Designing an antibody Fv against a STAS/SEC14 domain-containing protein

The target is a STAS/SEC14 domain-containing protein from Alteromonadales, possibly a single domain of it: MKQHGSYQLELRDRTIIVRFTAAWNRETAESMCRDFLELAQTLAAKPWACLVDLRDWGLGGPEVMEPIFEVNHWCAANNQQFEAVVCSKQLQQFFIQQLHTALPNTESRFFETEAEALDWLNDKGFC

The starting Fv has a heavy chain (HC) and a light chain (LC), each numbered sequentially: VH: QVQLQQSGAELMKPGASVKISCKATGYTYRPNKIAWVKQRPGHGLEWIGEILPYRDRINYNEKFKGKATFTADTSSNTAYMQLSSLTSEDSAVYYCARWISHKFAPVYWGQGTTLTVSS VL: DIQMTQTTSSLSASLGDRVTISCRASQDEEFVLNWYQQKPDGTVKLLIYYYGYLNSGVPSRFSGSGSGTDYSLTISNLEQEDIATYFCQQESVQSATFGGGTKLEIK

This is the structural model for those sequences.
Amino acid sequence: MKQHGSYQLELRDRTIIVRFTAAWNRETAESMCRDFLELAQTLAAKPWACLVDLRDWGLGGPEVMEPIFEVNHWCAANNQQFEAVVCSKQLQQFFIQQLHTALPNTESRFFETEAEALDWLNDKGFC
Amino acid sequence: QVQLQQSGAELMKPGASVKISCKATGYTYRPNKIAWVKQRPGHGLEWIGEILPYRDRINYNEKFKGKATFTADTSSNTAYMQLSSLTSEDSAVYYCARWISHKFAPVYWGQGTTLTVSS
Amino acid sequence: DIQMTQTTSSLSASLGDRVTISCRASQDEEFVLNWYQQKPDGTVKLLIYYYGYLNSGVPSRFSGSGSGTDYSLTISNLEQEDIATYFCQQESVQSATFGGGTKLEIK
Repeated sequence: MKQHGSYQLELRDRTIIVRFTAAWNRETAESMCRDFLELAQTLAAKPWACLVDLRDWGLGGPEVMEPIFEVNHWCAANNQQFEAVVCSKQLQQFFIQQLHTALPNTESRFFETEAEALDWLNDKGFC
Repeated sequence: QVQLQQSGAELMKPGASVKISCKATGYTYRPNKIAWVKQRPGHGLEWIGEILPYRDRINYNEKFKGKATFTADTSSNTAYMQLSSLTSEDSAVYYCARWISHKFAPVYWGQGTTLTVSS
Repeated sequence: DIQMTQTTSSLSASLGDRVTISCRASQDEEFVLNWYQQKPDGTVKLLIYYYGYLNSGVPSRFSGSGSGTDYSLTISNLEQEDIATYFCQQESVQSATFGGGTKLEIK
């Protein structure tokens, strides 16, 4: 089945920035997870952080959650310390909060703007 | 197969406190959200709140703040709810329910614990 | 706070009927909607999650639909085992609230 929706990944020093766009299906989530892990594996030996920009994300069904949950489980075991999430809708926040159950030791926070999220990560020494 | 086993029925006097347990078996661990739900006789289901033991997060329905207190023992996979200062309005069946993170809903429900508060 | 209203508290139908149970949210806010069945013995089961996804083991005669503030649970080809009370539930970042329930009885 073809991907629906898209994403963009960027690595800034020890911070991965990922942007979700439009409504996702399973294929898009799996593709993002593979690409994300490829970047995150290069950071795994030392503390790192993530910024997730959801402002243009149209969500997805429960099948989108499974691959992302497994990536979060890996991240928790591999030194992700911070995650800043930029949301424009409460349901985006609800989705990510459910996924954060796999990130027990990662400090996470939700923001309305990217500027606030970057400020927070800068205060933690990242970005 | 995940099963939630709740502690047995309780008969209590007004003003007392009671602690209800909810033990999960059949899965190894996963940090999961556990909700507590109240049902008075002849009434619907009422959300008391939820606990995420692994993230040290508790969310209470405002109506139950000061009445209910949630705790969990992750090593025994057991959640607890304590109800304080019992009144006859606390007489109900209490359920625990556990989420699977990818379904956005409590999939597993305990059998219920009947609490009777009599003067 | 999002309140969930099930206007019909009790409903009678015949075996084989198609039954629709309604649920309305007080606000057109972002939430996830679920449906539950409570049998007469008190057993509670998840039927439908995330608006319209069937939980494992739930017969296909159950379906969920709706959007915005108005949602429905439909049971096609009603069977004796479907005698129960049905609850809708919203979940959001702030709360999880149930509708008042609709008790389904067989004529």

Every structure and effect described here is a computed prediction, and none rests on a binding measurement.

The first candidate carries HC Y54H and LC Y50G. HC Tyr54 rests against target Pro104, while LC Tyr50 covers target Gly60, Gly61, Pro62 and Phe95 and hydrogen-bonds to the Gly60 backbone. The candidate ranks far lower than the starting design, which remains the reference. No reliable complex emerges. Glycine may leave too much surface uncovered, although the histidine could also contribute.

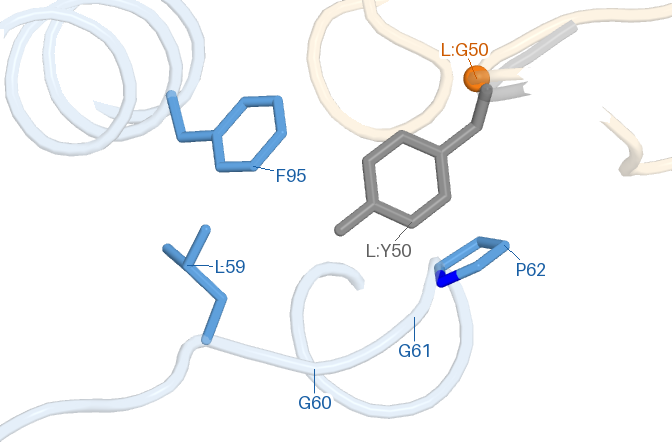
LC Y50G beside target Gly60, Gly61, Pro62 and Phe95, with the old side chain gray, the new one orange and the target blue. Only one of the repeated predictions is pictured each time, with dashes for its possible hydrogen bonds; only those that persist from model to model count as bonds in the text.

The second candidate combines HC P31N with LC E30Q and E91L. HC Pro31 grazes target Thr101, LC Glu30 hydrogen-bonds to the backbone of target Gln90 and Leu91, and LC Glu91 lies against target Phe94. The modelled interface improves, and this becomes the reference. HC Asn31 gains a backbone hydrogen bond to target Thr101, LC Gln30 keeps the bond to target Leu91, and LC Leu91 meets Phe94. Leucine plausibly suits an aromatic neighbor better than a carboxylate does, but the three effects cannot be separated.

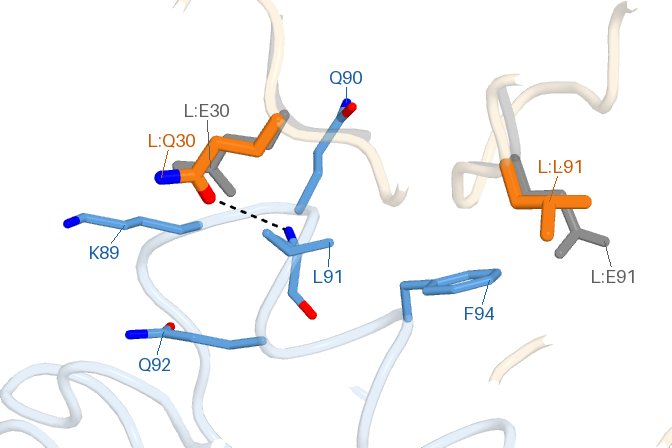
LC E30Q and E91L near target Lys89, Gln90, Leu91 and Phe94.

Next come HC L52T, HC Y54I and LC Q30F, whose original residues contact target Thr101, Pro104 and Lys89/Leu91, respectively. The set is predicted to be neutral and is not kept. The binder shifts, placing LC Phe30 against target Leu91 and Phe95, and HC Ile54 against target Thr101 and Pro104. These nonpolar contacts may offset losses elsewhere, including the bond to target Gly60.

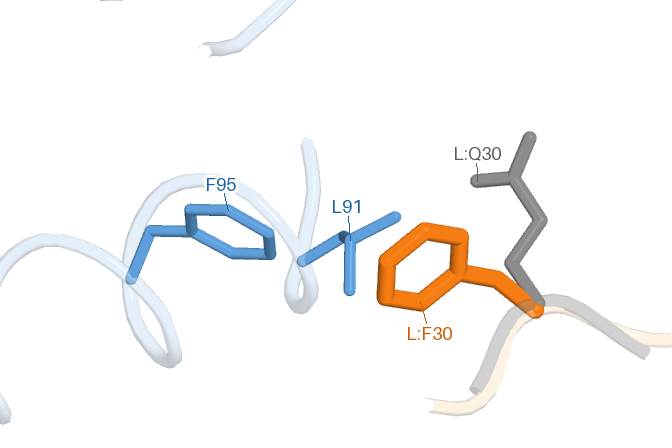
LC Q30F with target Leu91 and Phe95, the old binder superposed on the new pose.

HC K33Y and W99R replace two residues that hydrogen-bond to target Gln98. This candidate ranks far below the reference, with no dependable binding mode. Altering both partners of the glutamine at once may disrupt a polar anchor.

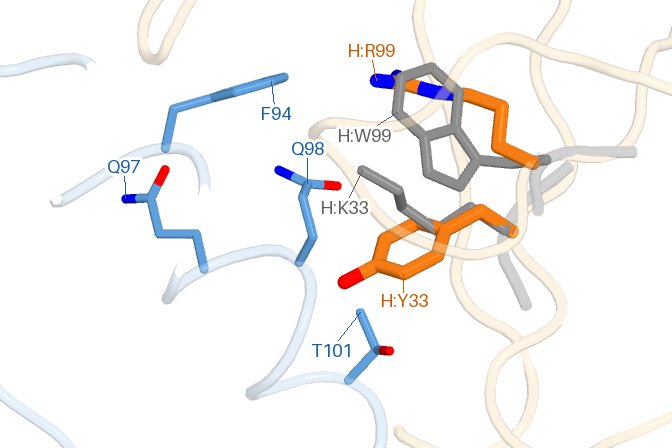
HC K33Y and W99R near target Gln97 and Gln98, superposed on the earlier pose.

LC F31L and S92N alter residues that only brush target Leu91 and Phe94, respectively. The pair is predicted to be deleterious. The new side chains make equally faint contacts, which leaves the decline unexplained.

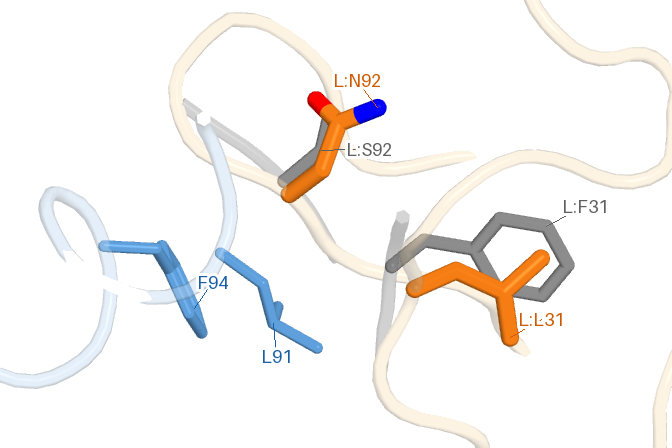
LC F31L and S92N beside target Leu91 and Phe94.

The sixth candidate carries HC F104W with LC F31H and L91I. HC Phe104 sits among target Pro62, Met65, Phe94, Phe95 and Gln98; LC Phe31 skims target Leu91, and LC Leu91 touches target Phe94. The modelled interface deteriorates sharply, and the Fv cannot be placed reliably. Tryptophan may be too bulky for this hydrophobic site, or β-branched isoleucine may fit poorly beside it.

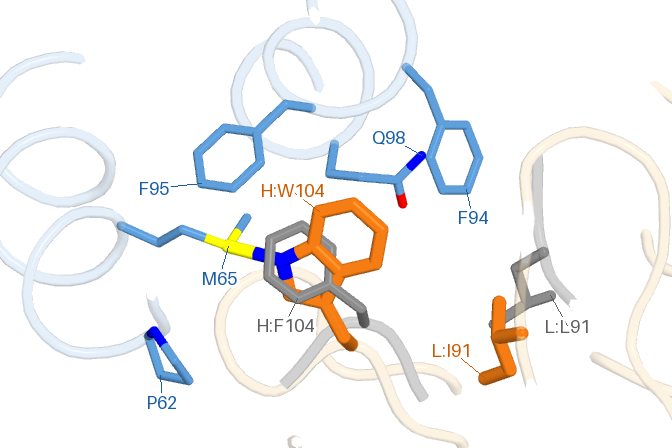
HC F104W and LC L91I among target Pro62, Met65, Phe94, Phe95 and Gln98.

HC F104L, LC Y50K and LC L91I change the same phenylalanine and leucine, along with the tyrosine over target Gly60 to Pro62. The candidate ranks far lower, again without a credible complex. Lysine brings charge to a largely nonpolar surface, but L91I, shared with the previous candidate, is also a suspect.

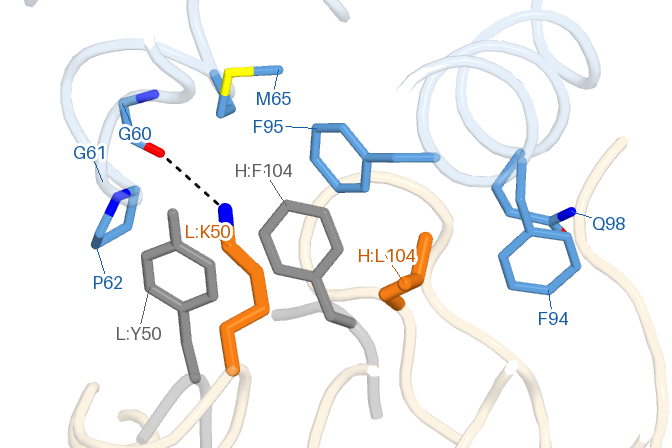
HC F104L and LC Y50K near target Gly60, Pro62, Met65, Phe94 and Phe95.

HC N31Y, HC S101L and LC Y53T follow. HC Asn31 and Ser101 both hydrogen-bond to target Thr101, and LC Tyr53 lies on target Pro62 and bonds to Glu63. The combination is predicted to be strongly deleterious. HC Tyr31 reaches target His73 and Pro104, and HC Leu101 meets target Phe69 and Gln98, but LC Thr53 scarcely reaches Pro62. All three positions lose their hydrogen bonds, and the added bulk apparently does not compensate.

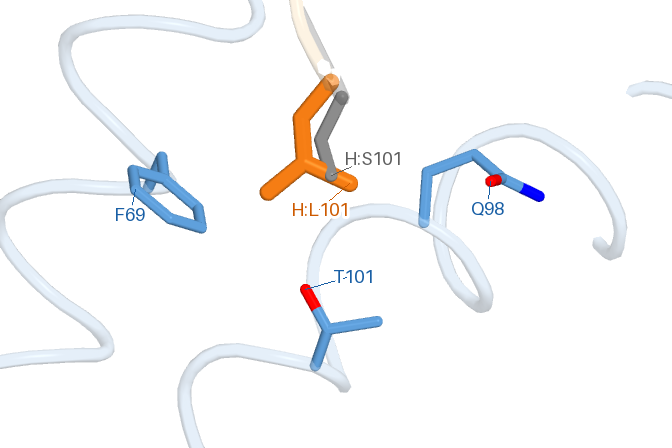
HC S101L with target Phe69, Gln98 and Thr101.

The ninth candidate joins HC N31H to LC Q30K and F31P. The asparagine contacts target Thr101 and Ala102, the glutamine bonds to the target Leu91 backbone, and the phenylalanine grazes that leucine. It ranks lower. HC His31 touches target Pro104 instead, both hydrogen bonds disappear, and LC Val32 and Tyr50 lose contact with target Phe94 and Gly60, respectively. Proline may distort the LC loop.

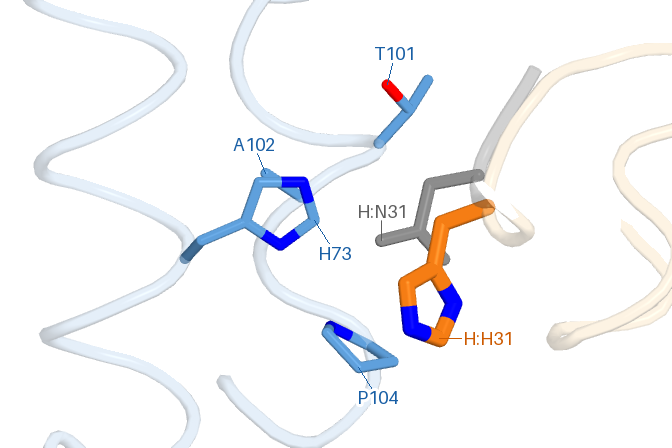
HC N31H near target His73, Thr101, Ala102 and Pro104.

HC S101A is paired with LC G52D. The serine touches target Gln98 and hydrogen-bonds to Thr101, whereas the glycine has no lasting target contact. The candidate ranks higher and becomes the reference. HC Ala101 fits against target Phe69 and Gln98, suggesting that a small nonpolar group serves here even without the hydrogen bond. LC Asp52 makes no steady contact, so its share is unknown.

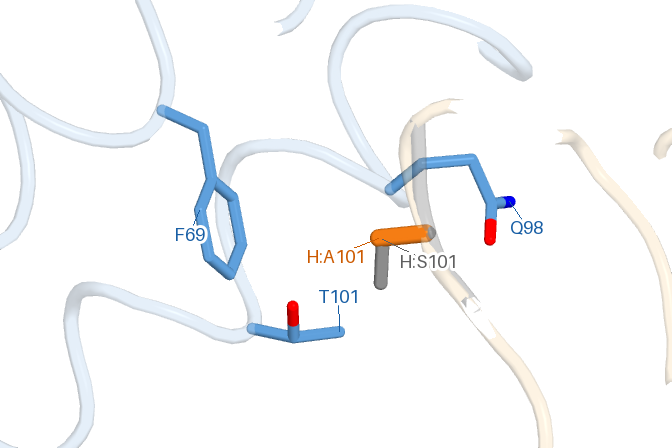
HC S101A beside target Phe69, Gln98 and Thr101.

HC R30V, HC F104M and LC Y50N replace an arginine bonded to target His73, the phenylalanine in the hydrophobic site and the tyrosine bonded to target Gly60. The ranking hardly moves, and the reference stands. HC Val30 loses contact and LC Asn50 only brushes target Phe95, but HC Met104 still meets target Met65, Phe94, Phe95 and Gln98. Flexible methionine seems able to fill this site, and neither the arginine nor the tyrosine is indispensable in this combination.

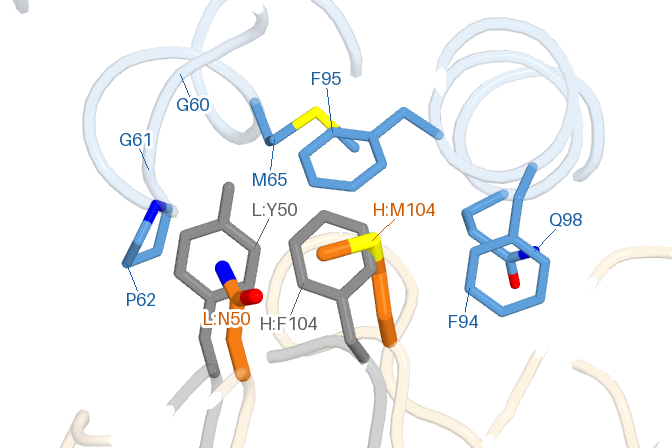
HC F104M and LC Y50N near target Gly60, Pro62, Met65, Phe94 and Phe95.

The twelfth candidate has HC W99R and LC Q30E. The tryptophan now only grazes target Gln98, while the glutamine bonds to the backbone of target Gln90 and Leu91. The modelled interface deteriorates. HC Arg99 gains a hydrogen bond to Gln98, but LC Glu30 merely touches Gln90. The lost backbone bonds may matter, since glutamate, unlike glutamine, has no side-chain donor.

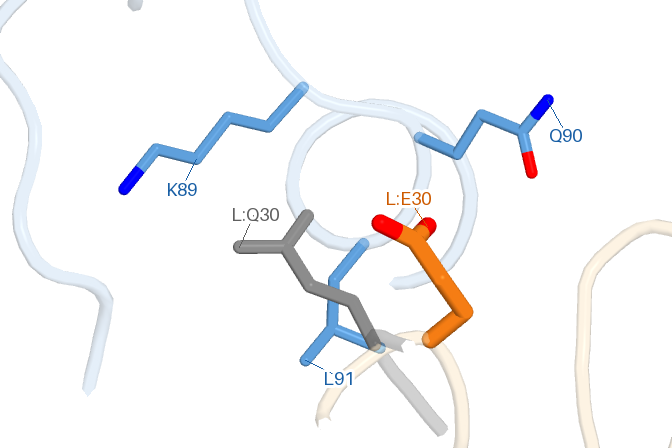
LC Q30E with target Lys89, Gln90 and Leu91.

HC W99R is then combined with LC S92G, replacing residues in light contact with target Gln98 and Phe94, respectively. The prediction is strongly deleterious. HC Arg99 again bonds to Gln98, while LC Val93 loses target Gln93. Glycine may loosen the LC loop, and partly burying arginine may cost more than its bond returns.

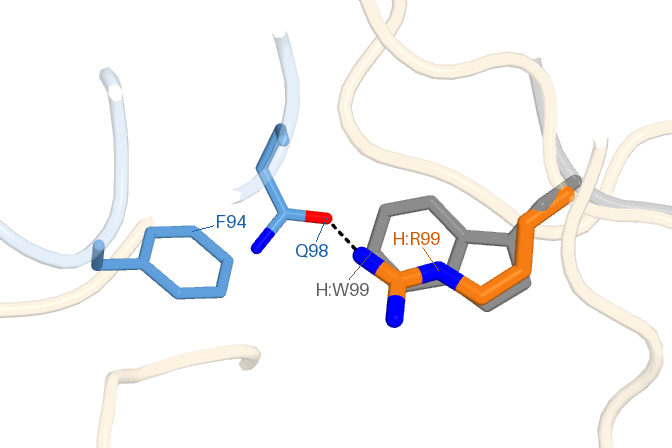
HC W99R near target Phe94 and Gln98.

HC Y54R, HC H102Y and LC Y50W change residues that lie on target Pro104, Met65/Glu66 and the Gly60 to Pro62 stretch, respectively. This candidate ranks lower. HC Tyr102 adds contact with target Phe69 and a bond to Glu66, and LC Trp50 reaches target Met65. However, the Gly60 bond is gone and HC Arg54 leaves Pro104, losses that may outweigh the gains.

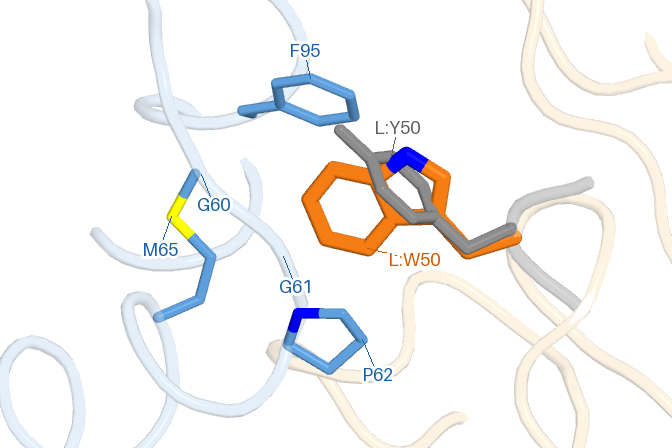
LC Y50W with target Gly60, Gly61, Pro62, Met65 and Phe95.

Another candidate combines HC L52P with LC Y53F and S92N. The leucine rests on target Thr101, the tyrosine covers target Pro62 and bonds to Glu63, and the serine skims target Phe94. These mutations are predicted to be deleterious. HC Pro52 loses contact, and LC Phe53 keeps Pro62 but lacks the hydroxyl that bonds to Glu63. Either loss could contribute, as could S92N.

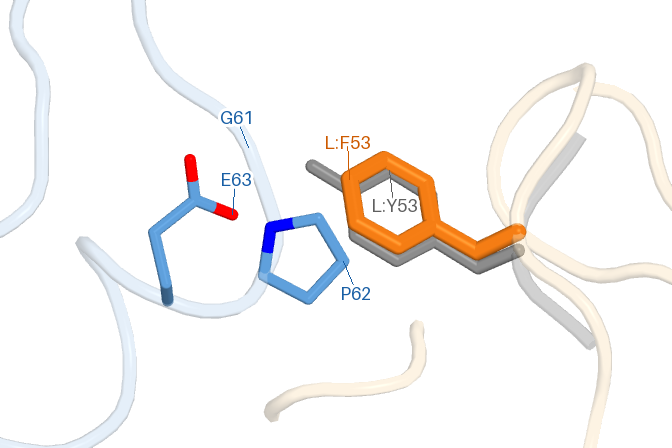
LC Y53F beside target Gly61, Pro62 and Glu63.

The best design is therefore the tenth candidate, carrying HC P31N and S101A with LC E30Q, G52D and E91L. It ranks far higher than the start, although its modelled interface is only moderately certain.

Its sequence is: VH: QVQLQQSGAELMKPGASVKISCKATGYTYRNNKIAWVKQRPGHGLEWIGEILPYRDRINYNEKFKGKATFTADTSSNTAYMQLSSLTSEDSAVYYCARWIAHKFAPVYWGQGTTLTVSS VL: DIQMTQTTSSLSASLGDRVTISCRASQDEQFVLNWYQQKPDGTVKLLIYYYDYLNSGVPSRFSGSGSGTDYSLTISNLEQEDIATYFCQQLSVQSATFGGGTKLEIK

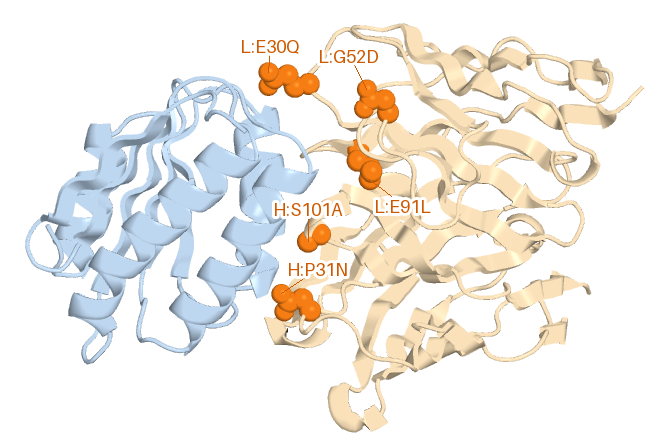
The final complex, with the target pale blue, the binder pale orange and the side chains that differ from the start as orange spheres.

The predictions favor nonpolar cover for the target surface around Met65, Phe94 and Phe95, with phenylalanine or perhaps methionine at HC 104 and leucine at LC 91. They also favor small alanine at HC 101 against target Phe69 and Gln98, and tyrosine or perhaps isoleucine at HC 54 against target Pro104. Around this core, the preferred polar partners are HC Asn31 for target Thr101, LC Gln30 for the target Gln90 and Leu91 backbone, and LC Tyr53 for target Glu63. LC Tyr50 suits target Gly60 to Pro62, although asparagine is tolerated in one combination.

Changes to avoid include arginine at HC 99, aromatic rings at HC 31, charge at LC 30, isoleucine at LC 91, glycine or lysine at LC 50, and replacement of LC Phe31 or Ser92. Each appears only alongside other mutations, so these preferences remain inferences.